# Nanobody variants against a Cro/C1-type HTH domain

The target is a Cro/C1-type HTH DNA-binding domain-containing protein.

Target sequence: MGDLNRKICDYVATEWIGETQAKTEFALNHNIDEKTARRIYNDKNYTITLYTLNKICEARNIKLSEFFKLLDL

Starting nanobody, numbered sequentially along the chain: QVQLVESGGGLVQAGGSLRLSCAASGFSITNSGLYWYRQAPGKEREWVAAINPIGDTTRYADSVKGRFTISRDNAKNTVYLQMNSLKPEDTAVYYCNVNSLPPRGPAINYWGQGTQVTVSA

Structure prediction before any mutation:
């Protein structure tokens, strides 16, 4: 459970937010609040909800099942 | 080919109004955050307005709050900036920016060529 959460949050932080996107822009672009985007990026103890993950995936036009395939799960 | 084309700029007197349009082609804006920026001569490009993909959240720079309104029409693949109560300080080239969200990798920014807005005293 914690290992899965880290895989998800680390993927989002490194592959989708990256070094170049401001967390305010990421939040706006993915229909989530800025605090959540900052926690995904900066807070190793943050646990993402399925609700939040689904919002992020919807904004990228992929299903949750397809997202988990990106993680080899 | 991805392309963003701004239109609606021009010369207007202070207190007047303009509506800028930015039409996208080669991709759909439906899942993208949409942004307007401007650049006055001799200054850095500055952010003006943003709207989220679902359209229920807008943000504005303090200098334009209450005067400018960003909106989107996904069916026309177009973002708008309604500019009211224009001031000489609003004189700039206005650029639209679309933040495209691929399944892999960070967001990709697309920029238009800009449209000139000139506000005379």
């Amino acid at each position: 459970m914690g290992d899965l959460n880290r895989k998800i949050c680390d993927y989002v932080a490194t592959e989708w937010i990256g070094e170049t996107q401001a967390k305010t822009e990421f939040a706006l672009n993915h229909n989530i609040d800025e605090k959540t985007a900052r926690r995904i990026y900066n807070d190793k103890n943050y646990t993402i909800t399925l609700y939040t993950l689904n919002k992020i995936c919807e904004a990228r036009n992929i299903k949750l099942s397809e997202f988990f395939k990106l993680l080899d799960l | 080919q991805v392309q963003l084309v701004e239109s609606g700029g021009g010369l207007v007197q202070a207190g007047g109004s303009l509506r800028l349009s930015c039409a996208a082609s080669g991709f759909s804006i439906t899942n993208s955050g949409l942004y307007w920026y401007r650049q006055a001569p001799g200054k850095e490009r500055e952010w003006v307005a943003a709207i989220n993909p679902i359209g229920d959240t807008t943000r504005y720079a303090d200098s334009v709050k209450g005067r400018f309104t960003i909106s989107r029409d996904n069916a026309k693949n177009t973002v708008y900036l309604q500019m009211n109560s224009l001031k000489p300080e609003d004189t700039a080239v206005y650029y639209c920016n679309v933040n495209s969200l691929p399944p892999r990798g960070p967001a990709i920014n697309y920029w238009g060529q800009g449209t000139q807005v000139t506000v005379s005293a």

All structures and binding effects described here are computed predictions, not measurements.

## T to I at position 57, P to V at position 102

For this variant, predicted affinity holds steady, and the starting design remains the running best. In CDR2, I57 grazes target L28 as threonine did. In CDR3, V102 keeps the hydrogen bond to target R60, which uses the binder's backbone and so does not need proline.

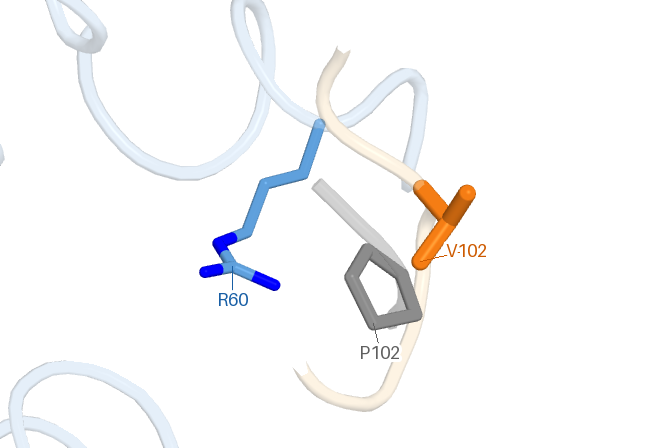
P to V at position 102 beside target R60, with the old side chain gray, the new one orange and target residues blue. Here and below, any dashes link polar atoms that lie close in one sampled model; some don't hold up in repeat predictions, and the text doesn't count them.

## P to L at position 103

This CDR3 swap is likely a wash and is not kept. Proline packs against target I62. Leucine is also nonpolar, but its modelled pose is too uncertain to show whether that contact survives.

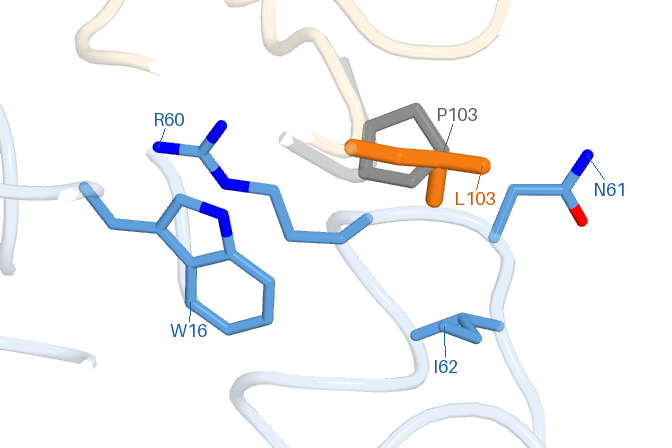
P to L at position 103, with target W16, R60, N61 and I62.

## N to H at position 31

In this model, the CDR1 swap appears to leave the binder no better or worse at binding, so asparagine stays. It only brushes target A59 and N61, and the histidine variant has no reliable pose to compare.

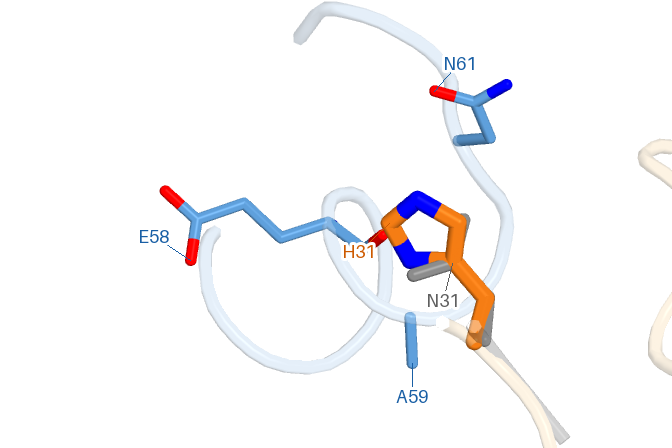
N to H at position 31, with target E58, A59 and N61.

## A to L at position 50

Set against the running best, this variant is a weaker predicted binder and is dropped. The CDR2 alanine sits at the edge of contact with target L28. Leucine may be too bulky there, though the uncertain pose cannot confirm crowding.

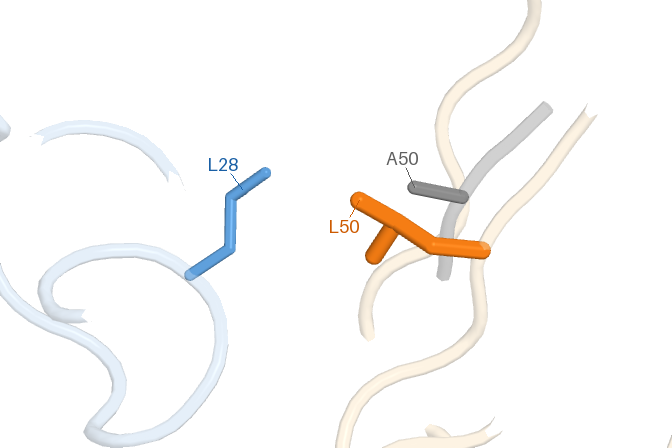
A to L at position 50, with target L28.

## T to I at position 57, L to F at position 101

For this pair, computed affinity declines, and neither swap is kept. Binder L101, in CDR3, nestles against target N29, H30, A59 and R60, where a rigid ring may fit poorly. The earlier tolerance of I57 near target L28 casts suspicion on F101, but that swap is not isolated and the pose is unreliable.

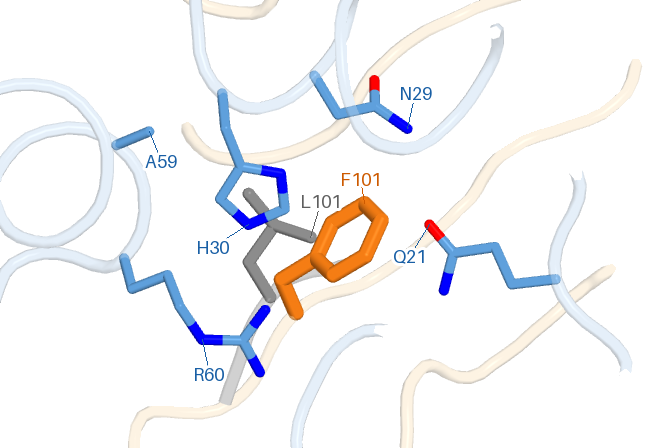
L to F at position 101, with target N29, H30, A59 and R60.

## N to I at position 52, L to E at position 101

These swaps are likely a setback and are discarded. Binder N52, in CDR2, packs on target L28 and hydrogen-bonds to target N31, a bond that an isoleucine side chain cannot make. Glutamate puts a charge where leucine packed. Either could hurt, and no dependable pose emerges.

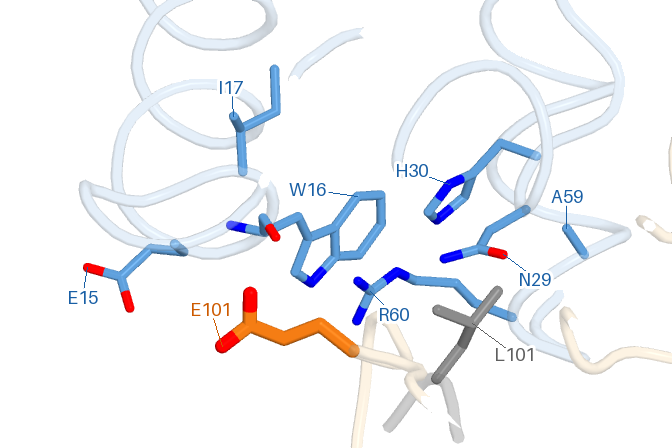
L to E at position 101, overlaid on the earlier pose, with target N29, H30, A59 and R60.

## R to E at position 59, G to V at position 105

In this model, the pair appears to leave the binder worse at binding, and it is set aside. Binder R59, in CDR2, only skims target L28, while G105, in CDR3, bonds through its backbone to target R60. Valine might restrict that backbone, but the charge reversal could also matter, and the pose is unresolved.

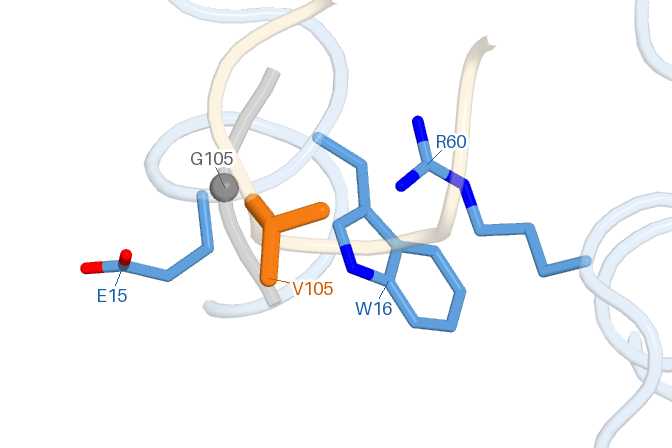
G to V at position 105, overlaid on the earlier pose, with target E15, W16 and R60.

## N to Q at position 99

This variant is a far stronger predicted binder and becomes the running best. The CDR3 asparagine hydrogen-bonds to target Q21 and N29 and packs on the latter. Glutamine bonds to target E25 and N29. Its extra methylene probably lets the same amide group sit better among these polar side chains.

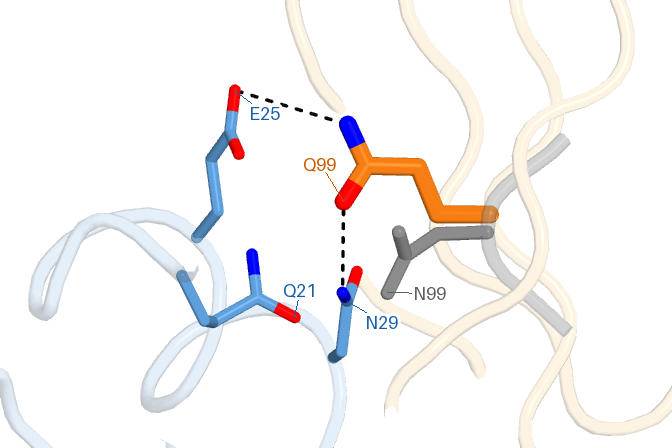
N to Q at position 99, with target Q21, E25 and N29.

## P to Y at position 102

Predicted affinity improves, and Y102 joins Q99 in the running best. The backbone bond to target R60 is unchanged. Elsewhere, binder Y35 gains packing on target N29 and a bond to the backbone of target E25, while binder P53 leaves target N31. The benefit may therefore come indirectly, from a shift in how the nanobody sits.

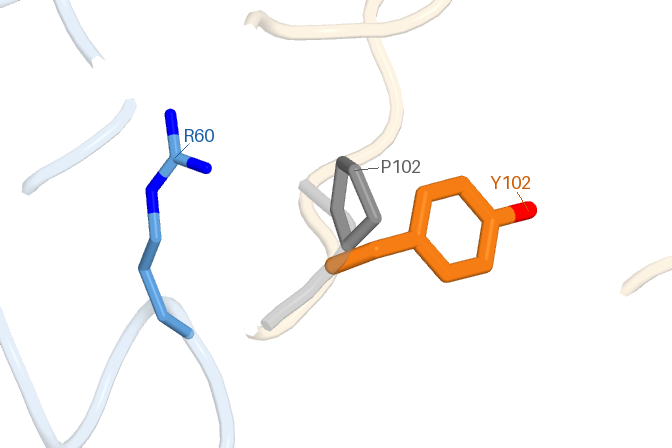
P to Y at position 102, with target R60.

## N to L at position 52, T to Y at position 57

This pair is likely a large setback and is not kept. Leucine cannot reproduce the side-chain bond from binder N52 to target N31, and tyrosine adds bulk near target L28. Both variants with a nonpolar residue at 52 fare poorly, but each has a second swap and an uncertain pose.

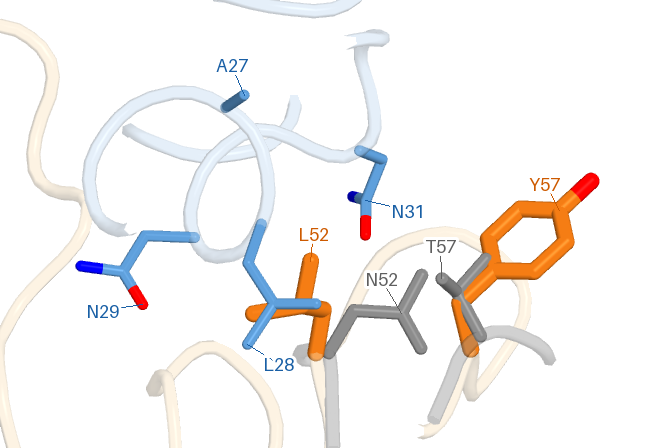
N to L at position 52 and T to Y at position 57, overlaid on the earlier pose, with target L28 and N31.

## N to L at position 31, R to M at position 104

In this model, the swaps appear to leave the binder much worse at binding, and both are dropped. Binder L31 loses the light contact with target A59 and N61 and finds no steady partner. In CDR3, M104 packs on target L70 as arginine did. These small contact changes do not explain so large a decline.

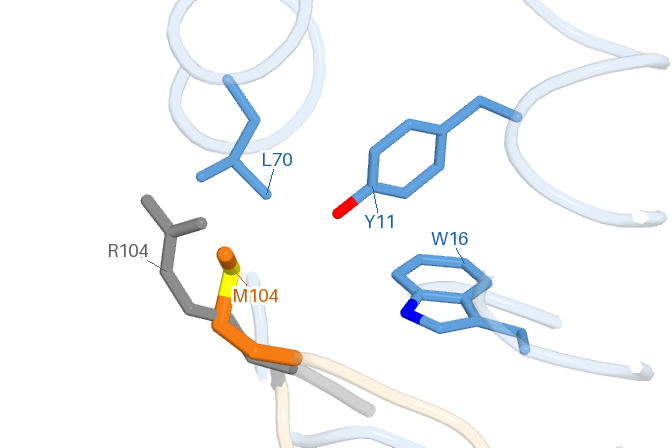
R to M at position 104, with target Y11, W16 and L70.

## N to M at position 31, Y to S at position 35

Against the running best, this is a far weaker predicted binder, so it is discarded. Binder Y35, in CDR1, packs on target E25, L28 and N29 and hydrogen-bonds to N29 and the E25 backbone. Serine merely grazes E25. Binder M31 gains packing on target N61, and binder R59 on target L28, but these probably cannot offset the missing ring.

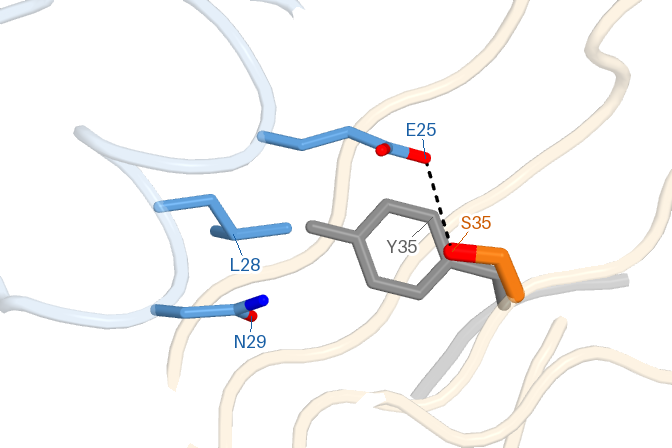
Y to S at position 35, with target E25, L28 and N29.

## T to V at position 57

Computed affinity holds steady, and threonine stays. The similarly shaped valine brushes target L28 just as lightly, suggesting that the threonine hydroxyl contributes little.

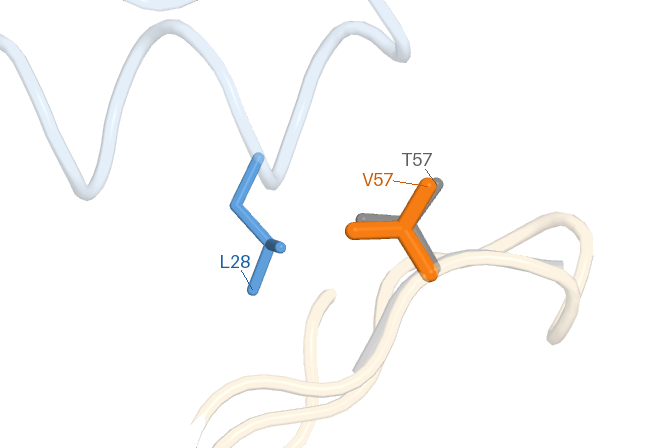
T to V at position 57, with target L28.

## Y to N at position 102

This swap is likely a major setback, so tyrosine stays. The backbone bond to target R60 survives, but binder Y35 loses the contacts it gained with Y102, and binder P53 returns to target N31. Binder P103 also loses a backbone bond to target W16. The reversal supports an indirect role for Y102 in seating the interface.

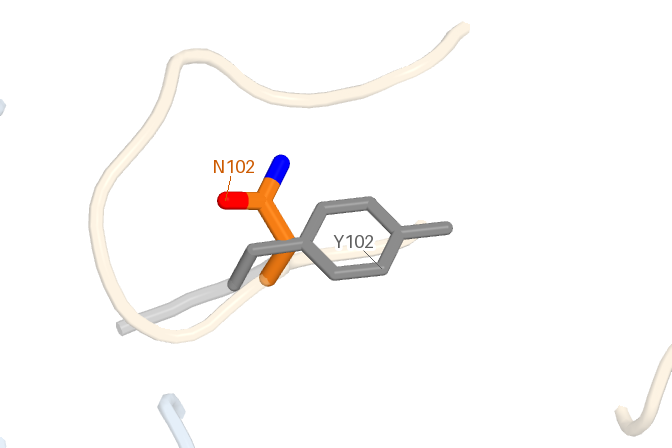
Close-up of Y to N at position 102, with no target residue near enough to draw.

## Q to N at position 99

In this model, the reversion appears to leave the binder far worse at binding, and it is dropped. In the running best, Q99 now bonds to target Q21 and N29, whereas the shorter asparagine yields no trustworthy pose. Side-chain reach again seems to matter.

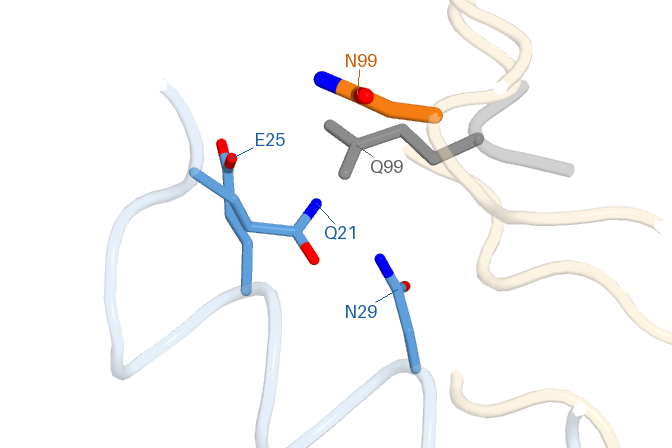
Q to N at position 99, overlaid on the earlier pose, with target Q21, E25 and N29.

## P to W at position 53, P to I at position 103

This variant is a stronger predicted binder and becomes the running best. In CDR2, W53 trades proline's packing on target N29 for target E58 and A59. Binder I103 keeps the backbone bond to target W16 and the packing on target I62, while binder R104 loses its packing on target L70. The broad tryptophan ring is a plausible source of the gain, though neither swap is tested alone.

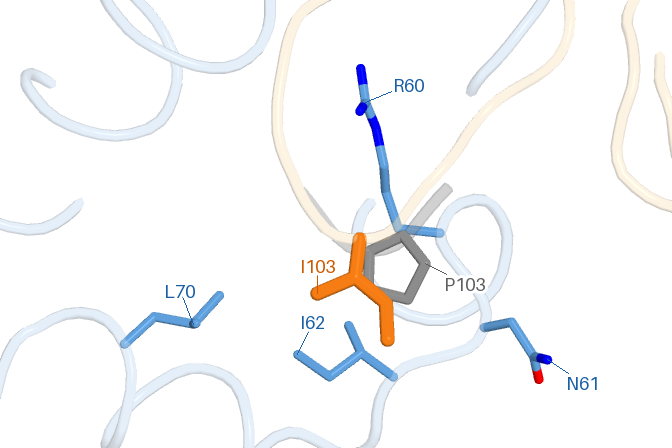
P to I at position 103, with target R60, N61, I62 and L70.

## I to Q at position 103

Predicted affinity holds steady, so isoleucine is retained. Glutamine preserves the contacts with target W16 and I62 and adds a bond to the backbone of target N61. That bond may only repay the cost of taking the amide out of water.

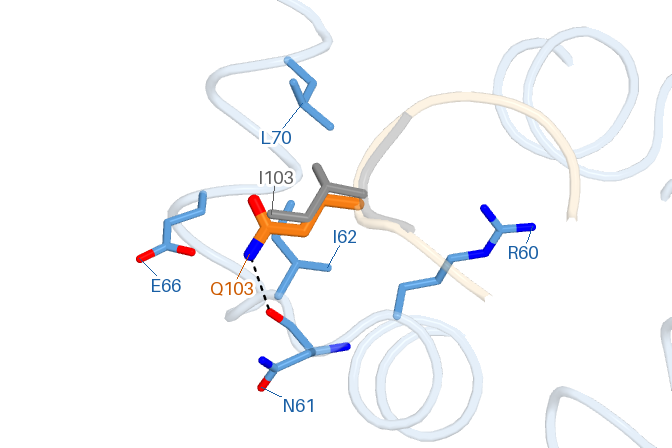
I to Q at position 103, with target R60, N61 and I62.

## Y to E at position 35, Y to K at position 102

Together these are likely a severe setback, and neither is kept. Glutamate replaces the ring lying on target E25, L28 and N29 with a charge that may repel E25. Lysine brings a positive charge to the position bonded to target R60. With no reliable pose, their effects cannot be separated.

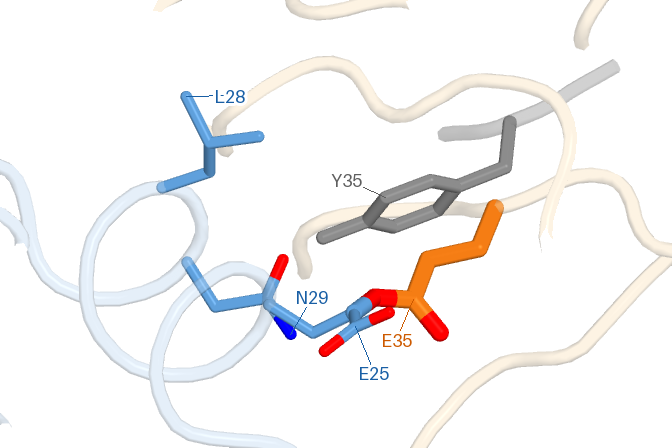
Y to E at position 35, overlaid on the earlier pose, with target E25, L28 and N29.

## N to H at position 31, R to Y at position 104

In this model, the pair appears to leave the binder better at binding, and both swaps are kept. Binder N31 by now bonds to the backbone of target A59. Histidine keeps that bond, adds one to the target E58 backbone and packs on target N61. Binder Y104 packs on target L70, whereas arginine only skimmed target W16, R60 and L70. H31 alone made no difference in the starting design, so the gain may come from Y104 or depend on the other swaps now present.

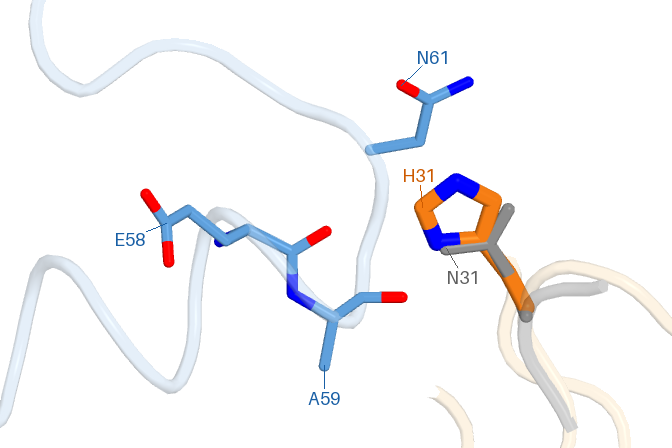
N to H at position 31, with target E58, A59 and N61.

## What the target wants from a binder

The best design overall carries H31, W53, Q99, Y102, I103 and Y104. It has a confidently modelled interface and is predicted to bind far better than the start.

Final sequence: QVQLVESGGGLVQAGGSLRLSCAASGFSITHSGLYWYRQAPGKEREWVAAINWIGDTTRYADSVKGRFTISRDNAKNTVYLQMNSLKPEDTAVYYCNVQSLYIYGPAINYWGQGTQVTVSA

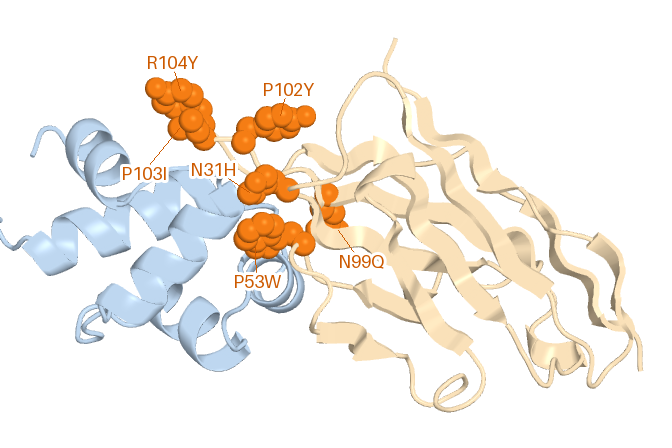
The final complex, with the target pale blue, the binder pale orange and changed side chains as orange spheres.

The predictions most clearly favor binder Q99, whose long amide side chain reaches target Q21, E25 and N29, and binder Y102, which seems to help seat the interface. They also favor keeping binder Y35 across target E25, L28 and N29, supported by the bond from framework Y37 to target E25.

Around target R60, the favored arrangement has an aliphatic leucine at binder position 101 and backbone bonds from Y102 and G105. Binder N52 supplies a small amide to bond with target N31. Rings at binder positions 31, 53 and 104 cover target E58, A59, N61 and L70, though their gains appear only in paired swaps. Binder positions 57 and 103 look more tolerant of the modest changes tried.

The predictions argue against asparagine at binder positions 99 and 102 and leucine at 50. On weaker evidence from paired swaps, they also discourage removing the Y35 ring, placing a ring or charge at 101, replacing G105, or using aliphatic side chains at 31 and 52.